Biochemist: What is the starting design, and how does it sit on its target? I have these sequences.

The target, phosphate-specific transport system accessory protein PhoU from Sneathia: MREKYDEKLNLLNDNLVKMGEMVKEQIANTIRILENQDKEIAKEILQNENDINSMEKNIERLCLNLILHEQPVAKDLRTISSAFKMIIDLERIGDHATDISEIILETKKTLKNIENFKNFIAMSNKTTEMITNSINAYINKDINLANLVIKSDDVVDDLFEKIKKEMIHLIKDTDEDGEKIIEDLLIAKYFERIGDHSVNIAEWAIFSITGEHKNSKIL

The starting nanobody: QLQLVETGGGLVKPGGSLRLSCVVSGFTLGLRALAWVRQAPGKELEWVSTINKSKGELYYEDSVRGRFTISTDNAKNTLYLQMSSLKPEDTAVYYCARAFFGAPFDILSMYPWGQGTQVTVSS

The two are predicted to dock like this:
């Protein structure tokens, strides 16, 4: 029945939004721990990682149940297949956010001892925006919003290049600790990869609408 | 703070077996992702295997799949590489390194590294 199918699609969309919130919270934790490393933050980071992994499995199961029981064709198959692909990128975003937090906690980075704090906040804010917009592009079938996400990655890429140039300058100019420079470059690299994964999600949203992925017709 | 120490290298004949160990200390989020990387004489660094413990994922380079087994022991904070059916081509210095979930086989992202242990496979 079309009504039952629509209810399952609404559940799928609701779960995608919830997964997006979990991943954005993990990104927010990367900045929160720079401001305050309370005693329970490591436990919260690990719990959120577990929650993201569980949500990925729930969405995967829902997608498979939709395919099995509703036998979707053409556009409906693209919709479910796109969600199945998008959760892979969302889980990877969560992984990168946790990796950033691990570096910060191990190296005891704070607002006082990290030179690229403003740039990391800017990357966090932009990637959070891109995640929200990529999911909304899928849910609302909004190709213009999906294309905006793809363009917005230029901001993240430019911030990464700015940090890289600043770190190269520090290496040439001082007795700066090379390990600290590498740590900051890794943080920047993982924010850039979060941007890349957000672009992948937007591209799957476009596929759900058009049947084309990266300008190649698939369905 | 994060420190990795490899042991278990040595000389072994072709077809033989060897188990490498890497003791890890100083982790803050538990033992999450660890890798083995090797460098044969005159060659570039080559990724060998990664374990992503919290996700239950194991990754192997194609030439070692089926011959090498990566594992961990949480009680001992130790990473293992069980190598079997060893070939002369497996001769290298073997390093353990901390990997990240988001880049489990990207050598450039791995940090810190152990000191390495020599494995020599010859008659």
């Amino acid at each position: 029945m079309r009504e039952k199918y629509d209810e399952k699609l609404n559940l799928l969309n609701d779960n995608l939004v919830k997964m997006g919130e979990m991943v954005k919270e993990q990104i927010a934790n990367t900045i929160r721990i720079l401001e305050n490393q309370d005693k329970e933050i490591a436990k919260e980071i690990l719990q959120n990682e577990n929650d993201i992994n569980s949500m990925e499995k729930n969405i995967e199961r829902l997608c498979l149940n939709l395919i099995l029981h509703e036998q979707p064709v053409a556009k409906d198959l693209r919709t479910i297949s796109s969600a199945f692909k998008m959760i892979i990128d969302l889980e990877r975003i969560g992984d990168h956010a946790t990796d950033i937090s691990e570096i910060i906690l191990e190296t005891k980075k704070t607002l006082k001892n990290i030179e690229n704090f403003k740039n990391f906040i800017a990357m966090s804010n932009k990637t959070t925006e891109m995640i929200t917009n990529s999911i909304n592009a899928y849910i609302n079938k909004d190709i213009n919003l999906a294309n905006l996400v793809i363009k917005s990655d230029d901001v993240v890429d430019d911030l990464f290049e700015k940090i890289k140039k600043e770190m190269i300058h520090l290496i040439k100019d001082t007795d700066e600790d090379g390990e600290k420079i590498i740590e900051d470059l890794l943080i920047a690299k993982y924010f850039e990869r979060i941007g890349d994964h957000s672009v992948n999600i937007a591209e799957w949203a476009i596929f759900s609408i058009t049947g084309e992925h990266k300008n190649s017709k698939i369905l | 703070q994060l420190q990795l120490v490899e042991t278990g290298g040595g000389l072994v004949k072709p077809g033989g077996s060897l188990r490498l160990s890497c003791v890890v200390s100083g982790f803050t989020l538990g033992l999450r992702a660890l890798a083995w990387v090797r460098q044969a004489p005159g060659k570039e660094l080559e990724w060998v295997s990664t374990i992503n413990k919290s996700k239950g994922e194991l990754y192997y380079e194609d030439s070692v799949r089926g011959r090498f087994t990566i594992s961990t022991d949480n009680a001992k904070n130790t990473l293992y590489l069980q190598m079997s059916s060893l070939k002369p081509e497996d001769t290298a210095v073997y390093y353990c390194a901390r990997a990240f979930f988001g880049a489990p086989f990207d050598i450039l992202s791995m940090y810190p590294w152990g000191q390495g242990t020599q494995v020599t496979v010859s008659s």

Structural biologist: Every structure and binding effect here is computed rather than measured. Numbering is sequential along each chain. The nanobody lies across a largely acidic set of helices. In CDR1, L29 rests against target A42, L46, E102 and L105, while R32 forms salt bridges with target E49, D99 and E102. In CDR2, K55 pairs with target E91 and D95. In CDR3, R98 pairs with target E102 and E106, and F100 lies against target D99, I103 and Y190. This is our first reference.

Biochemist: What happens with G to F at position 30, S to G at 109 and Y to D at 111?

Structural biologist: Predicted affinity is much lower, and no reliable pose emerges. Binder Y111 hydrogen-bonds to target E179, which an aspartate might repel, but the replacements cannot be judged separately.

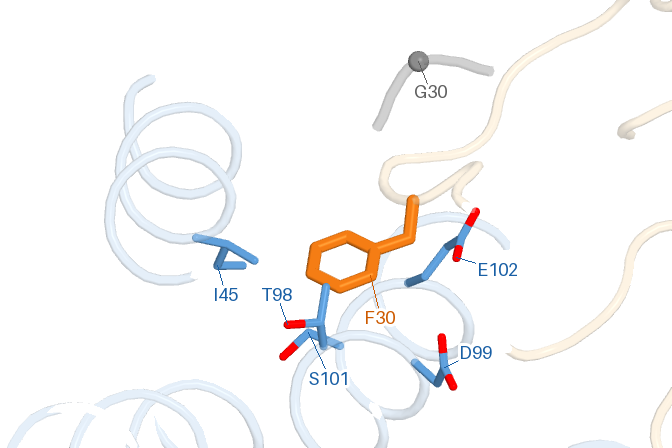
G to F at position 30, overlaid on the reference pose near target I45 and E102, with the old side chain gray, the new orange and target residues blue. Here and below, any dashes link polar atoms that lie close in one sampled model; the text counts only contacts that most of the models share.

Biochemist: And S to V at position 54, F to I at 100 and L to V at 108?

Structural biologist: That design is computed to be strongly unfavorable, with an uncertain placement. Of these binder residues only F100 has substantial contacts, so losing its ring is the likeliest cause.

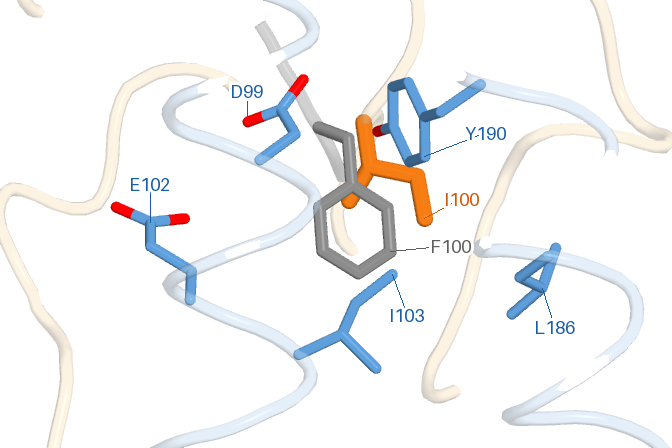
F to I at position 100, with target D99, I103 and Y190.

Biochemist: What about A to E at position 103 alone?

Structural biologist: It is predicted to be beneficial. The CDR3 alanine only grazes target Y190 and R193, whereas glutamate lies against Y190 and forms salt bridges with target K189 and R193. Its charge appears to suit this basic patch. This design becomes the reference.

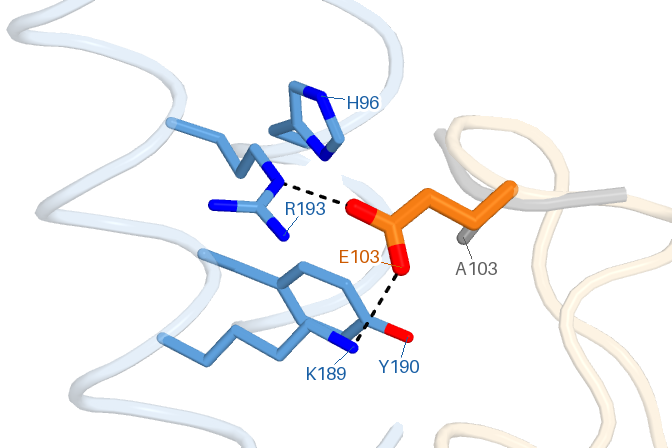
A to E at position 103, with target K189, Y190 and R193.

Biochemist: And G to I at position 30?

Structural biologist: Predicted affinity is lower. The glycine brushes target E102, but isoleucine finds no stable partner, and binder E103 loses its bridge to target K189. The added bulk may disturb the fit in this loop context.

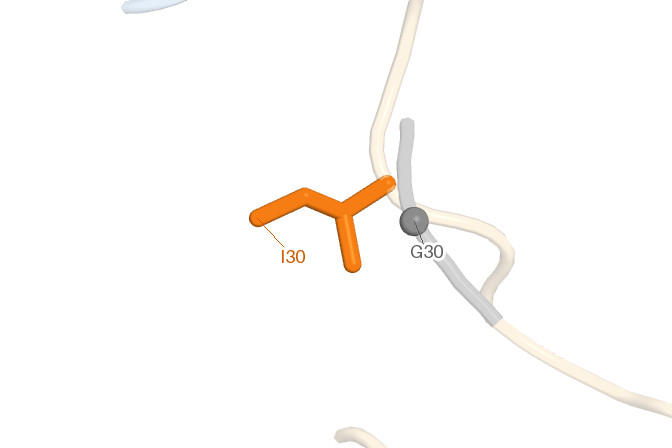
G to I at position 30, with no target residue near enough to draw.

Biochemist: How about G to R at position 30, K to D at 55 and S to T at 109?

Structural biologist: Together they are predicted to be strongly deleterious. The new arginine pairs with target E49, D95, D99 and E102, but binder R32 loses the last two, suggesting competition. Binder position 55 also gives up its bridges to target E91 and D95, and 109 its hydrogen bond to target K189.

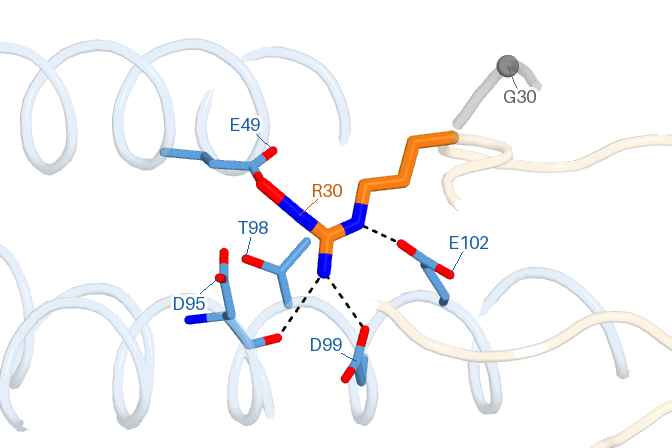
G to R at position 30, with target E49, D95, D99 and E102.

Biochemist: What of L to Y at position 29 with S to G at 109?

Structural biologist: The pair is computed to be unfavorable. Tyrosine keeps leucine's contacts with target A42 and L105 but not L46 and E102, and glycine removes the hydrogen bond to target K189. Either loss could matter.

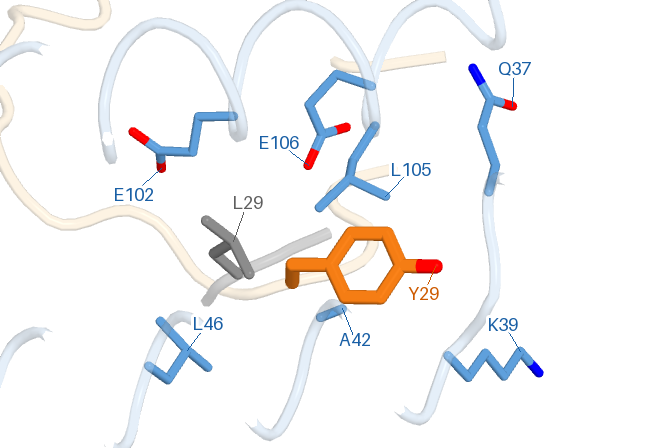
L to Y at position 29, with target A42, L46, E102 and L105.

Biochemist: And R to H at position 98 with F to N at 100?

Structural biologist: Predicted affinity is far lower, with no dependable pose. Histidine, shorter and mostly uncharged, probably cannot keep the bridges to target E102 and E106, while asparagine lacks the ring that meets target I103 and Y190.

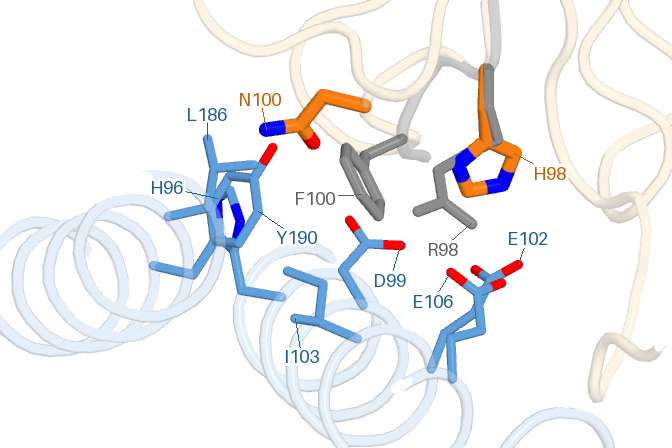
R to H at position 98 and F to N at 100, overlaid on the reference pose near target E102, E106 and Y190.

Biochemist: What about T to I at position 28, R to T at 98 and F to Y at 100?

Structural biologist: This is predicted to be highly deleterious, and the pose is again uncertain. Binder T28 ordinarily touches target L105 and E106. Tyrosine preserves a ring at 100, so the lost arginine is a suspect, though not an isolated one.

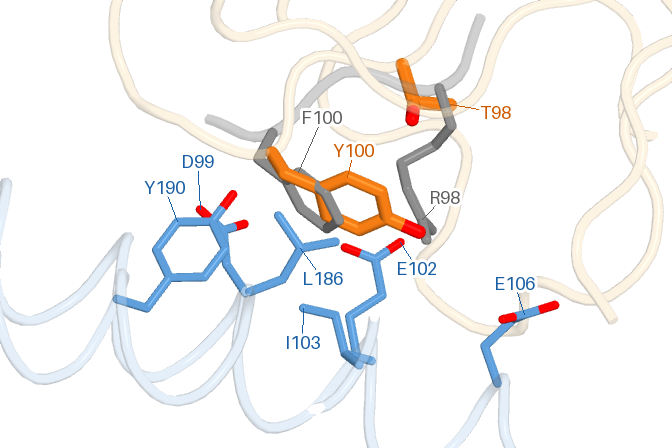
R to T at position 98 and F to Y at 100, with target E102, E106 and Y190.

Biochemist: And G to I at position 30, F to P at 101 and L to M at 108?

Structural biologist: Predicted affinity is higher, making this the reference. Binder I30 now nestles against target A42, I45, L46, E102 and L105, partly taking over from binder L29. Proline gives up phenylalanine's packing against target E49 and D95 and its backbone hydrogen bond to D99, and methionine has no lasting contact. Since isoleucine alone is unfavorable, its companions, perhaps the proline, may let it settle.

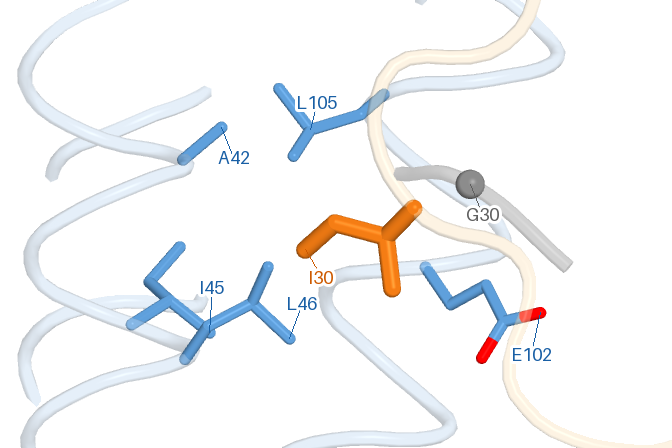
G to I at position 30, with the earlier binder overlaid on the new pose near target A42, L46 and L105.

Biochemist: How do S to H at position 54, K to T at 55 and E to Q at 103 fare?

Structural biologist: They are computed to be unfavorable. Histidine gains contacts with target L46 and N50, but threonine loses the bridges to target E91 and D95. Glutamine hydrogen-bonds to target R193, where glutamate bridges both K189 and R193. Neutral contacts seem not to repay the lost charge pairs.

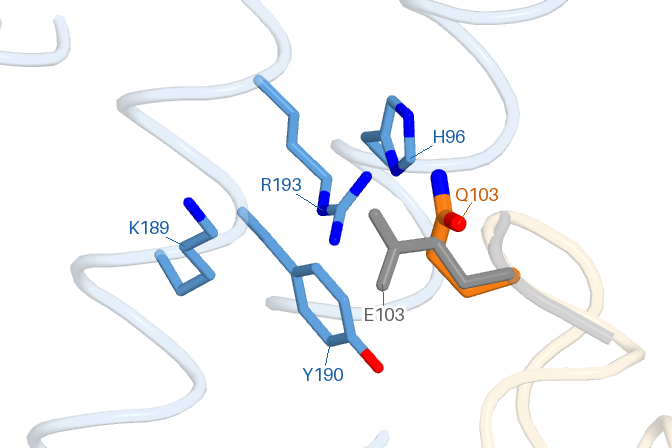
E to Q at position 103, with target H96, K189, Y190 and R193.

Biochemist: And S to T at position 54 with F to D at 100?

Structural biologist: Predicted affinity is much lower. Binder position 54 makes little contact either way. Aspartate reaches target R193 but abandons D99, E102 and I103. The pose shifts, and binder I30 leaves target A42, I45 and L46. A salt bridge apparently cannot substitute for the ring.

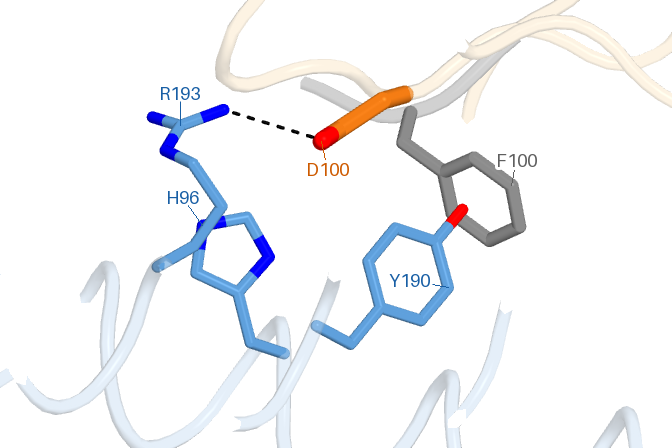
F to D at position 100, with the earlier binder overlaid on the new pose near target H96, Y190 and R193.

Biochemist: What about G to S at position 102 and P to Y at 104?

Structural biologist: The design is computed to be very unfavorable. Glycine's backbone hydrogen-bonds to target D99, serine bonds to both H96 and D99, and neither residue at binder position 104 holds a contact. The contacts do not explain this result, though altered loop geometry might.

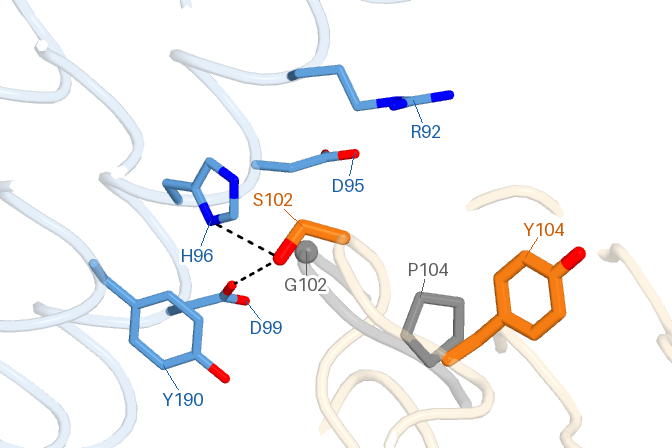
G to S at position 102 and P to Y at 104, with target H96 and D99.

Biochemist: And R to N at position 98 alone?

Structural biologist: It is predicted to be severely deleterious, leaving no trustworthy pose. This isolates the arginine, and suggests that its length and charge are needed to engage target E102 and E106.

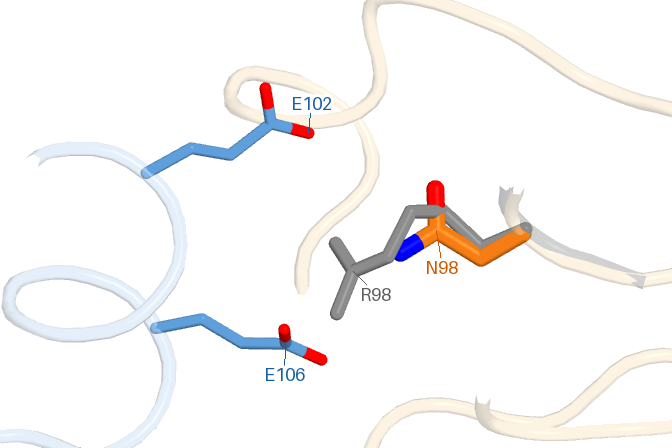
R to N at position 98, overlaid on the reference pose near target E102 and E106.

Biochemist: What of L to Y at position 29 with K to R at 53?

Structural biologist: That is computed to be favorable, and becomes the reference. Leucine here touches only target A42, whereas tyrosine spreads over D38, K39, A42 and L105 and hydrogen-bonds to the backbone of Q37. Target E106 trades its bridge with binder R98 for hydrogen bonds to the binder backbone at 28 to 30. Neither residue at binder position 53 has a stable contact. Tyrosine may fit now because binder I30 covers leucine's former site, though its accompanying replacement also differs.

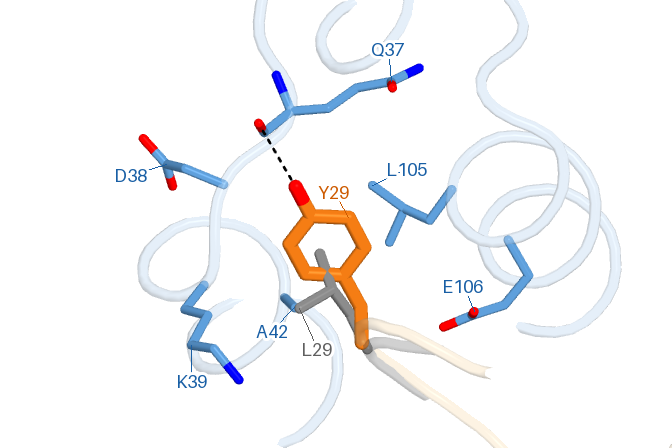
L to Y at position 29, with target Q37, D38, K39, A42 and L105.

Biochemist: And F to P at position 27, Y to R at 29 and R to P at 32?

Structural biologist: Predicted affinity is far lower, without a credible pose. Binder F27 hardly meets the target, but the design removes the tyrosine ring and the arginine that bridges target E49, D99 and E102. The prolines may also distort CDR1.

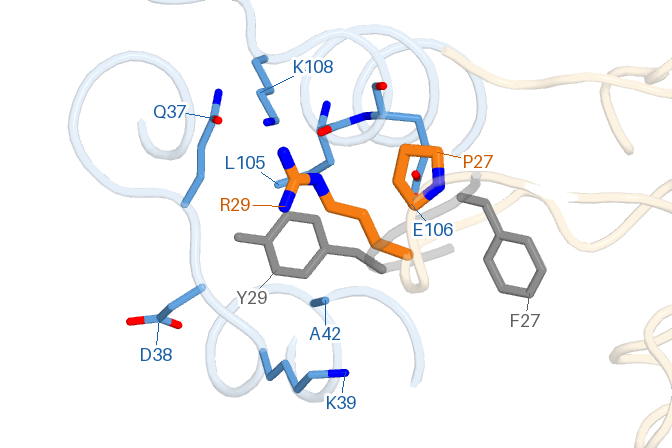
F to P at position 27 and Y to R at 29, overlaid on the reference pose near target K39, L105 and E106.

Biochemist: Which design is best overall?

Structural biologist: The one carrying Y29, I30, R53, P101, E103 and M108, whose predicted affinity is much higher than at the start and whose interface is modelled with confidence.

Its sequence: QLQLVETGGGLVKPGGSLRLSCVVSGFTYILRALAWVRQAPGKELEWVSTINRSKGELYYEDSVRGRFTISTDNAKNTLYLQMSSLKPEDTAVYYCARAFPGEPFDIMSMYPWGQGTQVTVSS

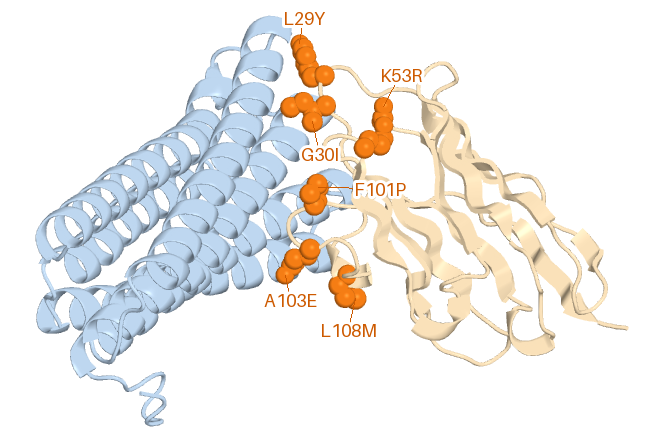
The final complex, with the target pale blue, the binder pale orange and side chains that differ from the start as orange spheres.

Biochemist: So what does this target want from a binder?

Structural biologist: The predictions favor matching charges: binder R32, K55 and especially R98 facing the target's acids, and binder E103 and D106 at the basic patch around target K189 and R193. They favor phenylalanine at binder position 100 against target I103 and Y190. In CDR1, they favor tyrosine at 29 and isoleucine at 30 around target A42 and L105, although each appears beneficial only in certain combinations. The best design also keeps the hydrogen bonds from binder G102, S109 and Y111. The predictions argue against replacing R98, and against combinations that remove the ring at 100, sacrifice established salt bridges, put prolines into CDR1 or replace binder G102 and P104.